Student: The target is the energy transducer TonB: MKTTLLIAPILLTMTACNTINSKKVALDYIDLSKQEQQNQLEQYWTLKKNIPPVYPVSAAANGKSGCVDVVFGINPEGKMEGYSIRSSYPKGVFDDAAVIAVSKWRWDPTQDNVAKKPVLTSVRLDFMLLKDANDAQFLANCPMAHS

The starting binder is a nanobody: EVQLVESGGGLVQPGGSLRLSCAASGRSISNYSMAWFRQAPGQEREFVAGINWDGRLRLYADSVRGRFTNSRDNSKNTLYLQMNSLRAEDTAVYYCAAGWGDDSWDFRSESYYDYWGQGTLVTVSS

Here is the predicted structure of the unmutated complex.
Amino acid sequence: MKTTLLIAPILLTMTACNTINSKKVALDYIDLSKQEQQNQLEQYWTLKKNIPPVYPVSAAANGKSGCVDVVFGINPEGKMEGYSIRSSYPKGVFDDAAVIAVSKWRWDPTQDNVAKKPVLTSVRLDFMLLKDANDAQFLANCPMAHS
Amino acid sequence: EVQLVESGGGLVQPGGSLRLSCAASGRSISNYSMAWFRQAPGQEREFVAGINWDGRLRLYADSVRGRFTNSRDNSKNTLYLQMNSLRAEDTAVYYCAAGWGDDSWDFRSESYYDYWGQGTLVTVSS
């Protein structure tokens, strides 16, 4: 319970001064983005809100399928912080759609991560038209065993 | 154009500490991501520690995490590497690097950086 509610009103009058003097907080990210380290993510963060990417209209119209491997940070608020495209196929076609989707994801810290330690991780997003599910070129560039 | 000059290297015993400095000139580093790389004899140059352009994001190689602290002071146009609990395998030439900042994690890669210092030698030996 409860509940130390009496402190909040006093702090409200002082927040304006503190806000003027606020500085960005530097954070030490734990790099879990290497393939062999990705299974460690579940020790730190659990995906709470998963929003799928929007298929780019021009890619759909031109019959293109592909995949994007996005490296990104999970900050203490459980939000994406920074990103890099580690690989993509076709290059540049699905990158923005993948990053926009990941930017909307939300994460909760696990019970073993009370401190909300930020991490660097990665995900592969696939953009697959049904006709390409067994296409040799798609499978060669976007292998199914990515986990 | 950015010029980088490292200093603070030297000979230290295992378990000791050193503080490296990287003084930048020519331009403010406030828009640059900065990193330390190191190269031991016979080895490829490897990422040690990086800090992004606005200072919010810091990353360390697993081999140094918990022992080294990377920091930047934009008012002094300088990057620092505090190195504690030094080990023989930390022996290397340490390089400072600067690259135009963005919101990526590409600052882990050598190819991200356009400007490099000439290096400072750290020797950890009993």

Tutor: Every structure and outcome here is a computed prediction, not a measurement.

Student: Round one is L57I, numbering sequentially along each chain. The binder's Leu57, in CDR2, rests against target Tyr29. Before I put it on the order sheet, does it hurt binding?

Tutor: No, it is actually predicted to help, and it becomes the running best. Ile57 still meets Tyr29, so the contacts don't explain the gain. Its earlier branching may favor an extended backbone.

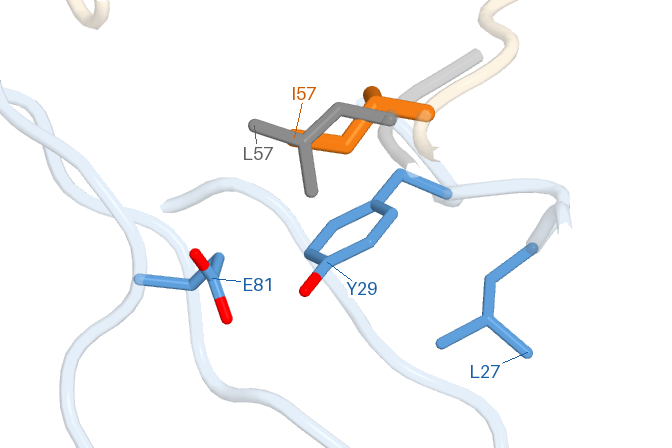
L57I near target Leu27, Tyr29 and Glu81, with the old side chain gray, the new one orange and target residues blue. The close-ups each come from a single predicted structure, whose polar contacts are dashed; the description keeps to bonds found in a majority of the models.

Student: In CDR3, Asp103 grazes target Gly82 and Tyr83. Trp105 lies against target Tyr29, Gly73, Gly82, Tyr83 and Leu120, and hydrogen-bonds with Glu81 and Ser84. Would D103L with W105D make the binder better?

Tutor: Probably, yes, and both carry forward. The pose shifts: Leu103 nestles against target Val71, Tyr83 and Leu120, its backbone bonding to Ser84, while Asp105 meets target Arg86. Binder Ile57, Tyr60 and Phe107 gain contacts with target Glu81, Asp28 and Leu120, respectively. Binder Asp106 loses its bond to target Ser84, and binder Arg108 leaves target Ser33 and Leu120. Leucine plausibly suits this hydrophobic patch, but the round cannot separate the two replacements.

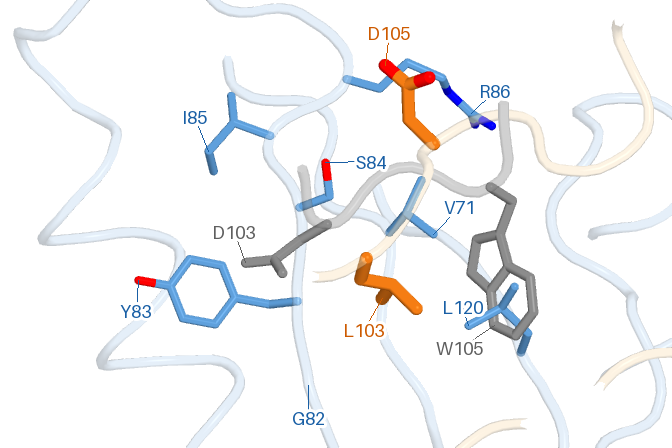
D103L and W105D near target Val71, Tyr83, Arg86 and Leu120, with the old binder overlaid on the new pose.

Student: Does the binder bind better with L103D, restoring aspartate where leucine touches target Val71, Tyr83 and Leu120?

Tutor: No, it is predicted to be far worse, with no reliable placement on the target. That shows Leu103 matters here, probably because burying a charge in a greasy patch is costly.

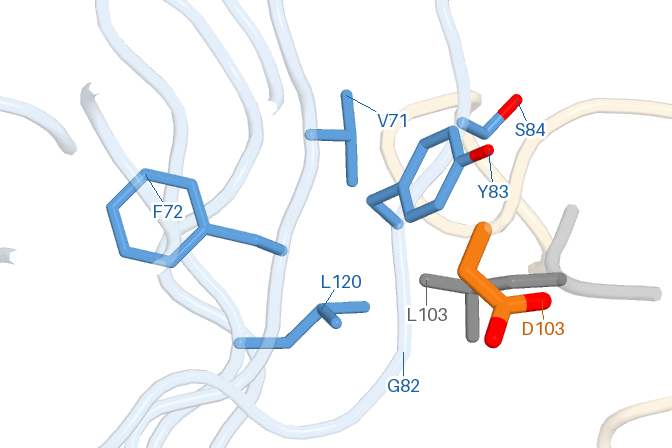
L103D beside target Val71, Tyr83 and Leu120.

Student: Ile57 now touches target Tyr29 and Glu81. Does going back with I57L hurt?

Tutor: Yes, predicted binding suffers badly, and the complex becomes uncertain. Leucine was tolerated in the starting design, so the shifted pose may depend more on isoleucine's shape.

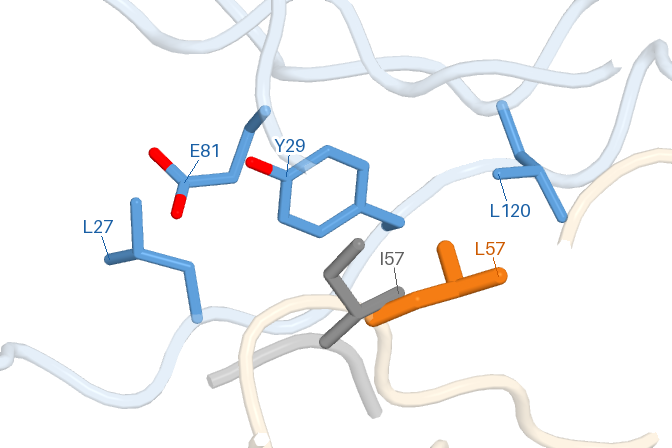
I57L beside target Leu27, Tyr29 and Glu81.

Student: Arg58 in CDR2 contacts target Ala26, forms a salt bridge with Asp28, and pairs its backbone with Leu27 and Tyr29. Ser104 in CDR3 just brushes target Val71. Would R58K with S104R improve things?

Tutor: Probably not; the pair looks far worse. No dependable arrangement emerges, and either replacement could be responsible.

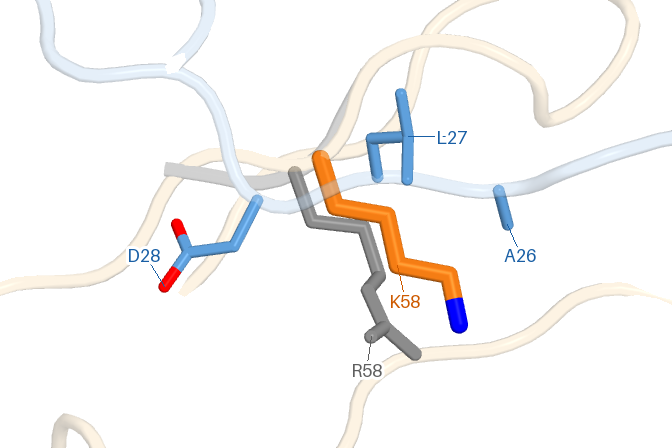
R58K near target Ala26, Leu27 and Asp28.

Student: Does it bind better with R58K alone, keeping a positive charge beside target Asp28?

Tutor: No, the prediction is again far worse, without a settled pose. Charge alone seems insufficient. Arginine's flat guanidinium group reaches farther than lysine's amine and can offer a carboxylate paired hydrogen bonds.

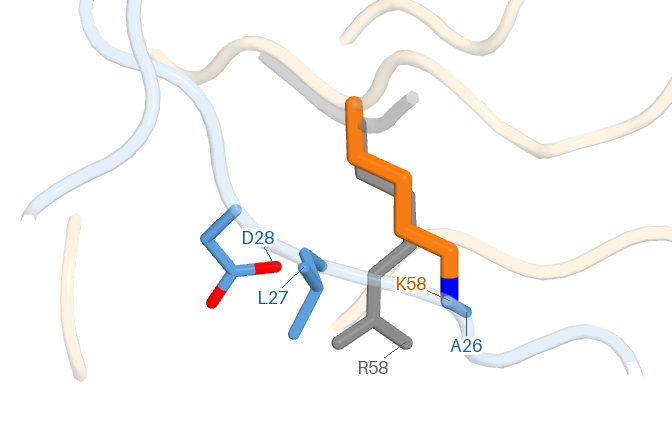
R58K alone, beside target Ala26, Leu27 and Asp28.

Student: Arg56 in CDR2 lies along target Lys24, pairs backbones with Leu27 and makes a salt bridge to Glu81. Phe107 in CDR3 touches target Leu120. Before I order R56S with F107V, does the pair hurt?

Tutor: Yes, modelled binding suffers greatly, and the nanobody cannot be placed with confidence. Serine cannot form the salt bridge and valine may fall short of Leu120, but their effects are not separated.

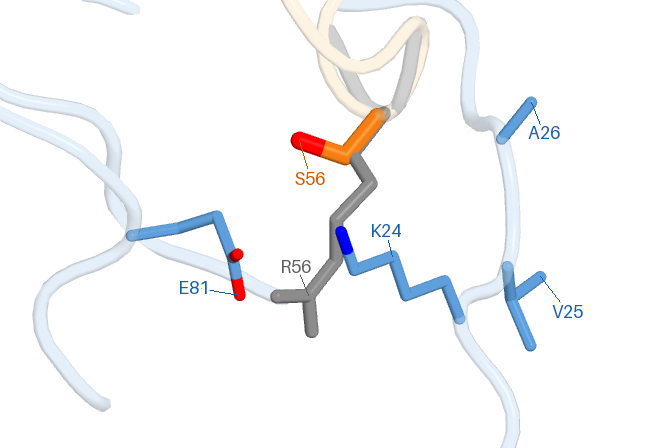
R56S near target Lys24, Ala26 and Glu81.

Student: Gly55 in CDR2 only skims target Ala26. Would G55V make the binder better?

Tutor: Probably not; it looks far worse, with no trustworthy contacts to explain why. Glycine allows backbone angles that valine resists, so the loop may need it to turn.

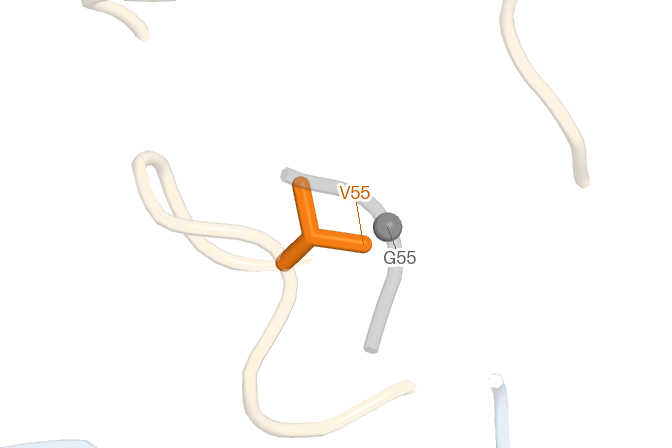
G55V, with no target residue close enough to draw.

Student: Asp105 sits against target Arg86. Does the binder bind better with D105L?

Tutor: No, it is predicted to bind worse. Leu105 still meets Arg86, but binder Phe107 loses target Leu120 as binder Leu59 gains it. Like charges also approach: binder Asp54 nears target Glu81, and binder Arg108 nears target Lys34. A purely aliphatic side chain may offer little to arginine's flat, charged head.

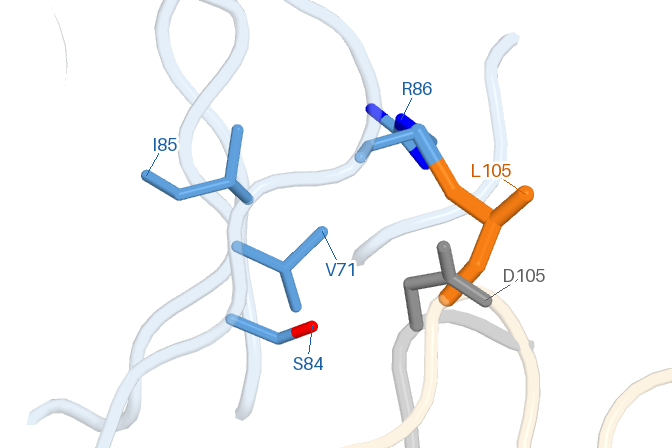
D105L near target Val71, Ser84 and Arg86.

Student: R56L with I57M changes the arginine that bridges to target Glu81 and the isoleucine touching target Tyr29 and Glu81. Does that hurt?

Tutor: Yes, computed binding drops sharply, leaving no credible pose. The missing charge or methionine's flexibility could be responsible, or both.

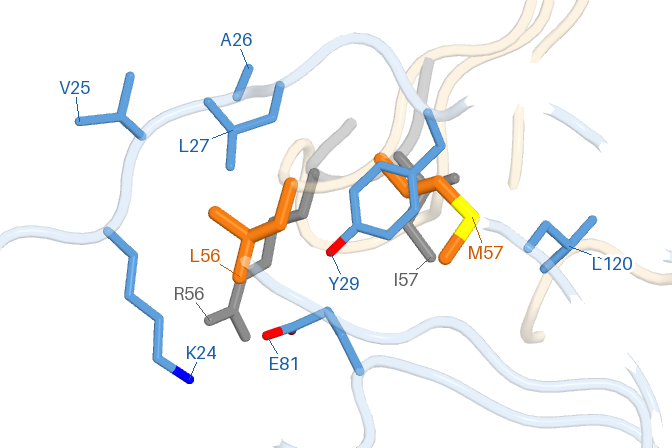
R56L and I57M near target Lys24, Tyr29 and Glu81.

Student: Would I57T be an improvement, keeping isoleucine's branching beside target Tyr29 and Glu81?

Tutor: Probably not; it looks far worse. The binder sits differently, and Thr57 has no consistent contact with the target. Taken with leucine's result, this suggests the position needs both early branching and hydrophobic bulk.

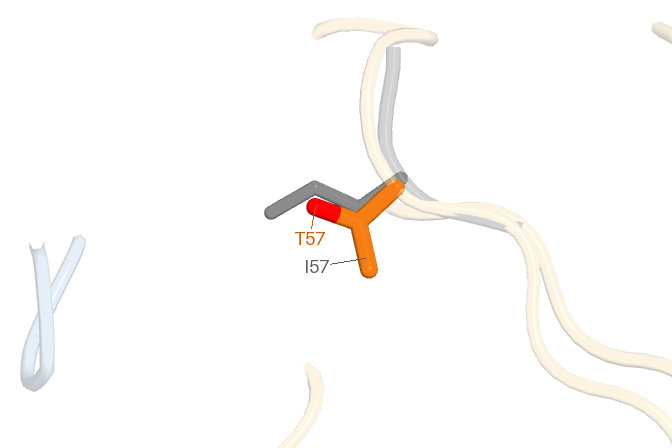
I57T, with no target residue within drawing range.

Student: Does it bind better with R58W, putting a large ring where arginine meets target Ala26 and Asp28?

Tutor: No, it is modelled as far worse, and its position is unresolved. Tryptophan is flat like arginine's tip, but extra surface apparently cannot replace the salt bridge.

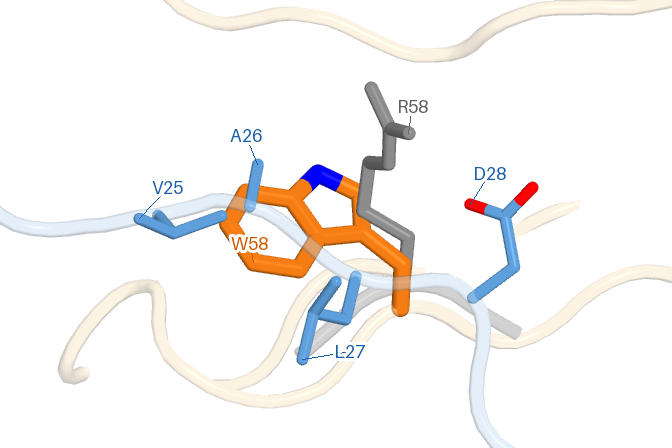
R58W near target Val25, Ala26, Leu27 and Asp28.

Student: Asp54 in CDR2 forms a salt bridge with target Lys24. Before D54E goes on the order sheet, does it hurt?

Tutor: Yes, predicted binding suffers. Glu54 loses that bridge and lies close to target Glu81. The longer side chain probably carries its charge away from an attractive partner and toward a repulsive one.

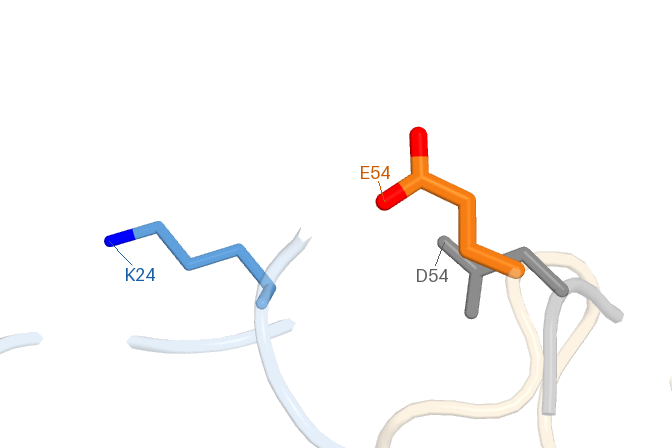
D54E beside target Lys24.

Student: Would R56S with L103S help? Arg56 reaches target Lys24 and Glu81, while Leu103 covers target Val71, Tyr83 and Leu120.

Tutor: Probably not; it looks far worse, with no convincing complex. Two small polar residues likely give up both a salt bridge and hydrophobic burial, though their shares of the loss are unknown.

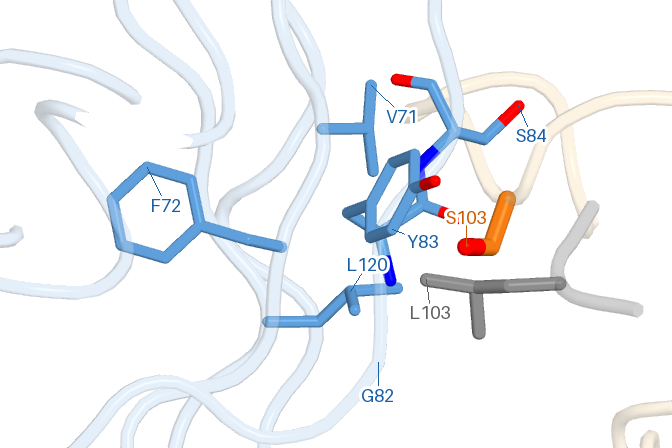
L103S near target Val71, Tyr83 and Leu120.

Student: Does the binder do better with R58Y, offering a hydroxyl where arginine pairs with target Asp28?

Tutor: No, far worse in the prediction, which gives no firm placement. Tyrosine can donate a hydrogen bond, but a neutral ring seems a poor substitute beside that carboxylate.

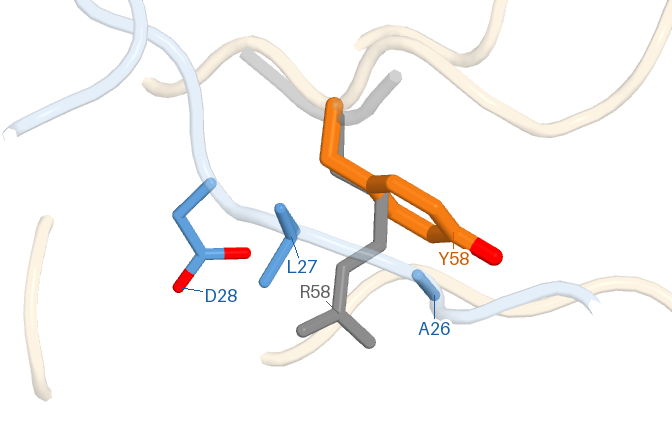
R58Y beside target Ala26, Leu27 and Asp28.

Student: And R58H, at that same salt bridge to target Asp28: does it hurt?

Tutor: Yes, binding is expected to suffer severely, and the pose is again uncertain. Histidine is shorter and mostly uncharged at neutral pH, so it probably supplies neither the reach nor the charge.

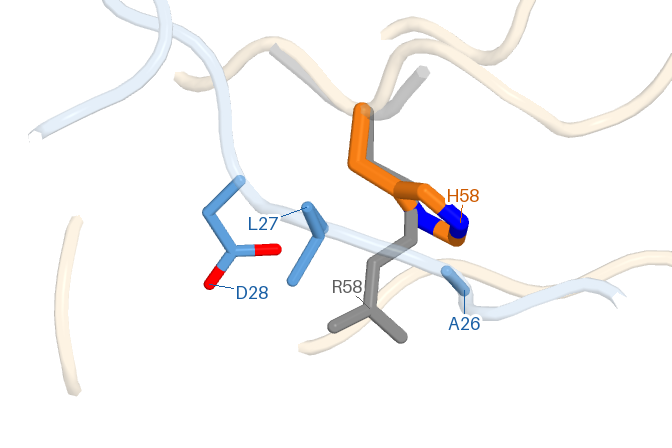
R58H beside target Ala26, Leu27 and Asp28.

Student: Arg56 and Arg58 bridge to target Glu81 and Asp28, respectively. Would R56I with R58D make the binder better?

Tutor: Probably not; it looks far worse and has no reliable pose. Neither bridge can survive, and Asp58 might repel target Asp28, although this round isolates neither replacement.

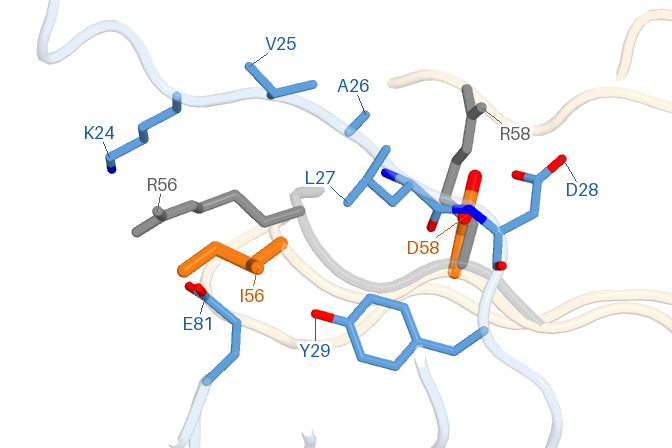
R56I and R58D near target Lys24, Asp28 and Glu81.

Student: Does it bind better with D105W, restoring tryptophan where aspartate touches target Arg86?

Tutor: Yes, it is predicted to bind better, and it becomes the running best. Trp105 lies against Arg86 instead of returning to its original patch, which Leu103 now partly occupies. Aspartate, leucine and tryptophan all touch Arg86, so contact alone doesn't explain their order. Plausibly aspartate offers charge attraction, leucine little, and tryptophan a broad face for a cation–pi interaction.

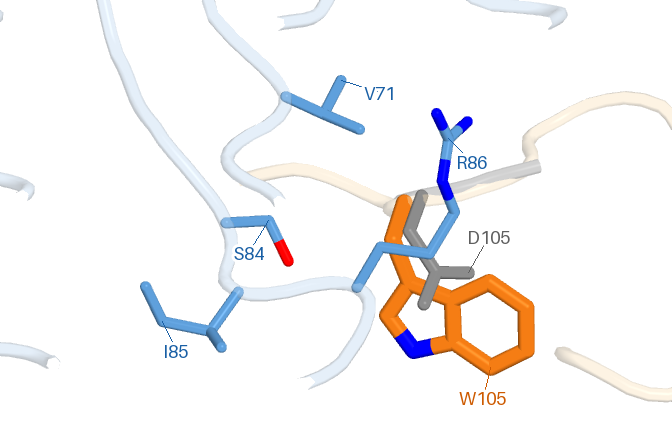
D105W near target Val71, Ser84 and Arg86.

Student: Which design is best overall?

Tutor: That one, which is predicted to be far better than the start, with a confidently modelled interface. With Trp105 restored, it differs only by L57I and D103L, so the gain in round two points to the leucine.

Its sequence is: EVQLVESGGGLVQPGGSLRLSCAASGRSISNYSMAWFRQAPGQEREFVAGINWDGRIRLYADSVRGRFTNSRDNSKNTLYLQMNSLRAEDTAVYYCAAGWGDLSWDFRSESYYDYWGQGTLVTVSS

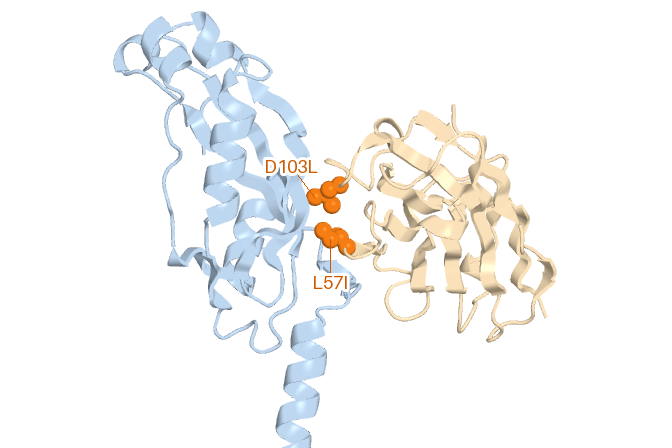
The final complex, with the target pale blue, the binder pale orange and the side chains changed by L57I and D103L as orange spheres.

Student: What does this target want from a binder?

Tutor: The predictions favor a CDR2 that pairs its backbone with the target strand from Leu27 to Tyr29, surrounded by matched charges: binder Asp54 with target Lys24, binder Arg56 with target Glu81, and binder Arg58 with target Asp28. The case for Arg58 is strongest, since Arg56 is only ever replaced alongside another residue. Position 55 favors glycine over valine, and position 57 favors isoleucine against target Tyr29.

In CDR3, they favor hydrophobic Leu103 on target Val71, Tyr83 and Leu120, with aromatic Trp105 against target Arg86. Supporting contacts come from binder Leu59 and Tyr60 along the paired strand, binder Phe107 on target Leu120, and binder Arg108 bridging to target Asp31.

They disfavor aspartate at binder position 103, leucine at 105, polar threonine at 57 and aromatic rings at 58. Even the conservative replacements D54E, I57L and R58K lower predicted binding, which suggests that side-chain length and shape matter here along with charge and hydrophobicity.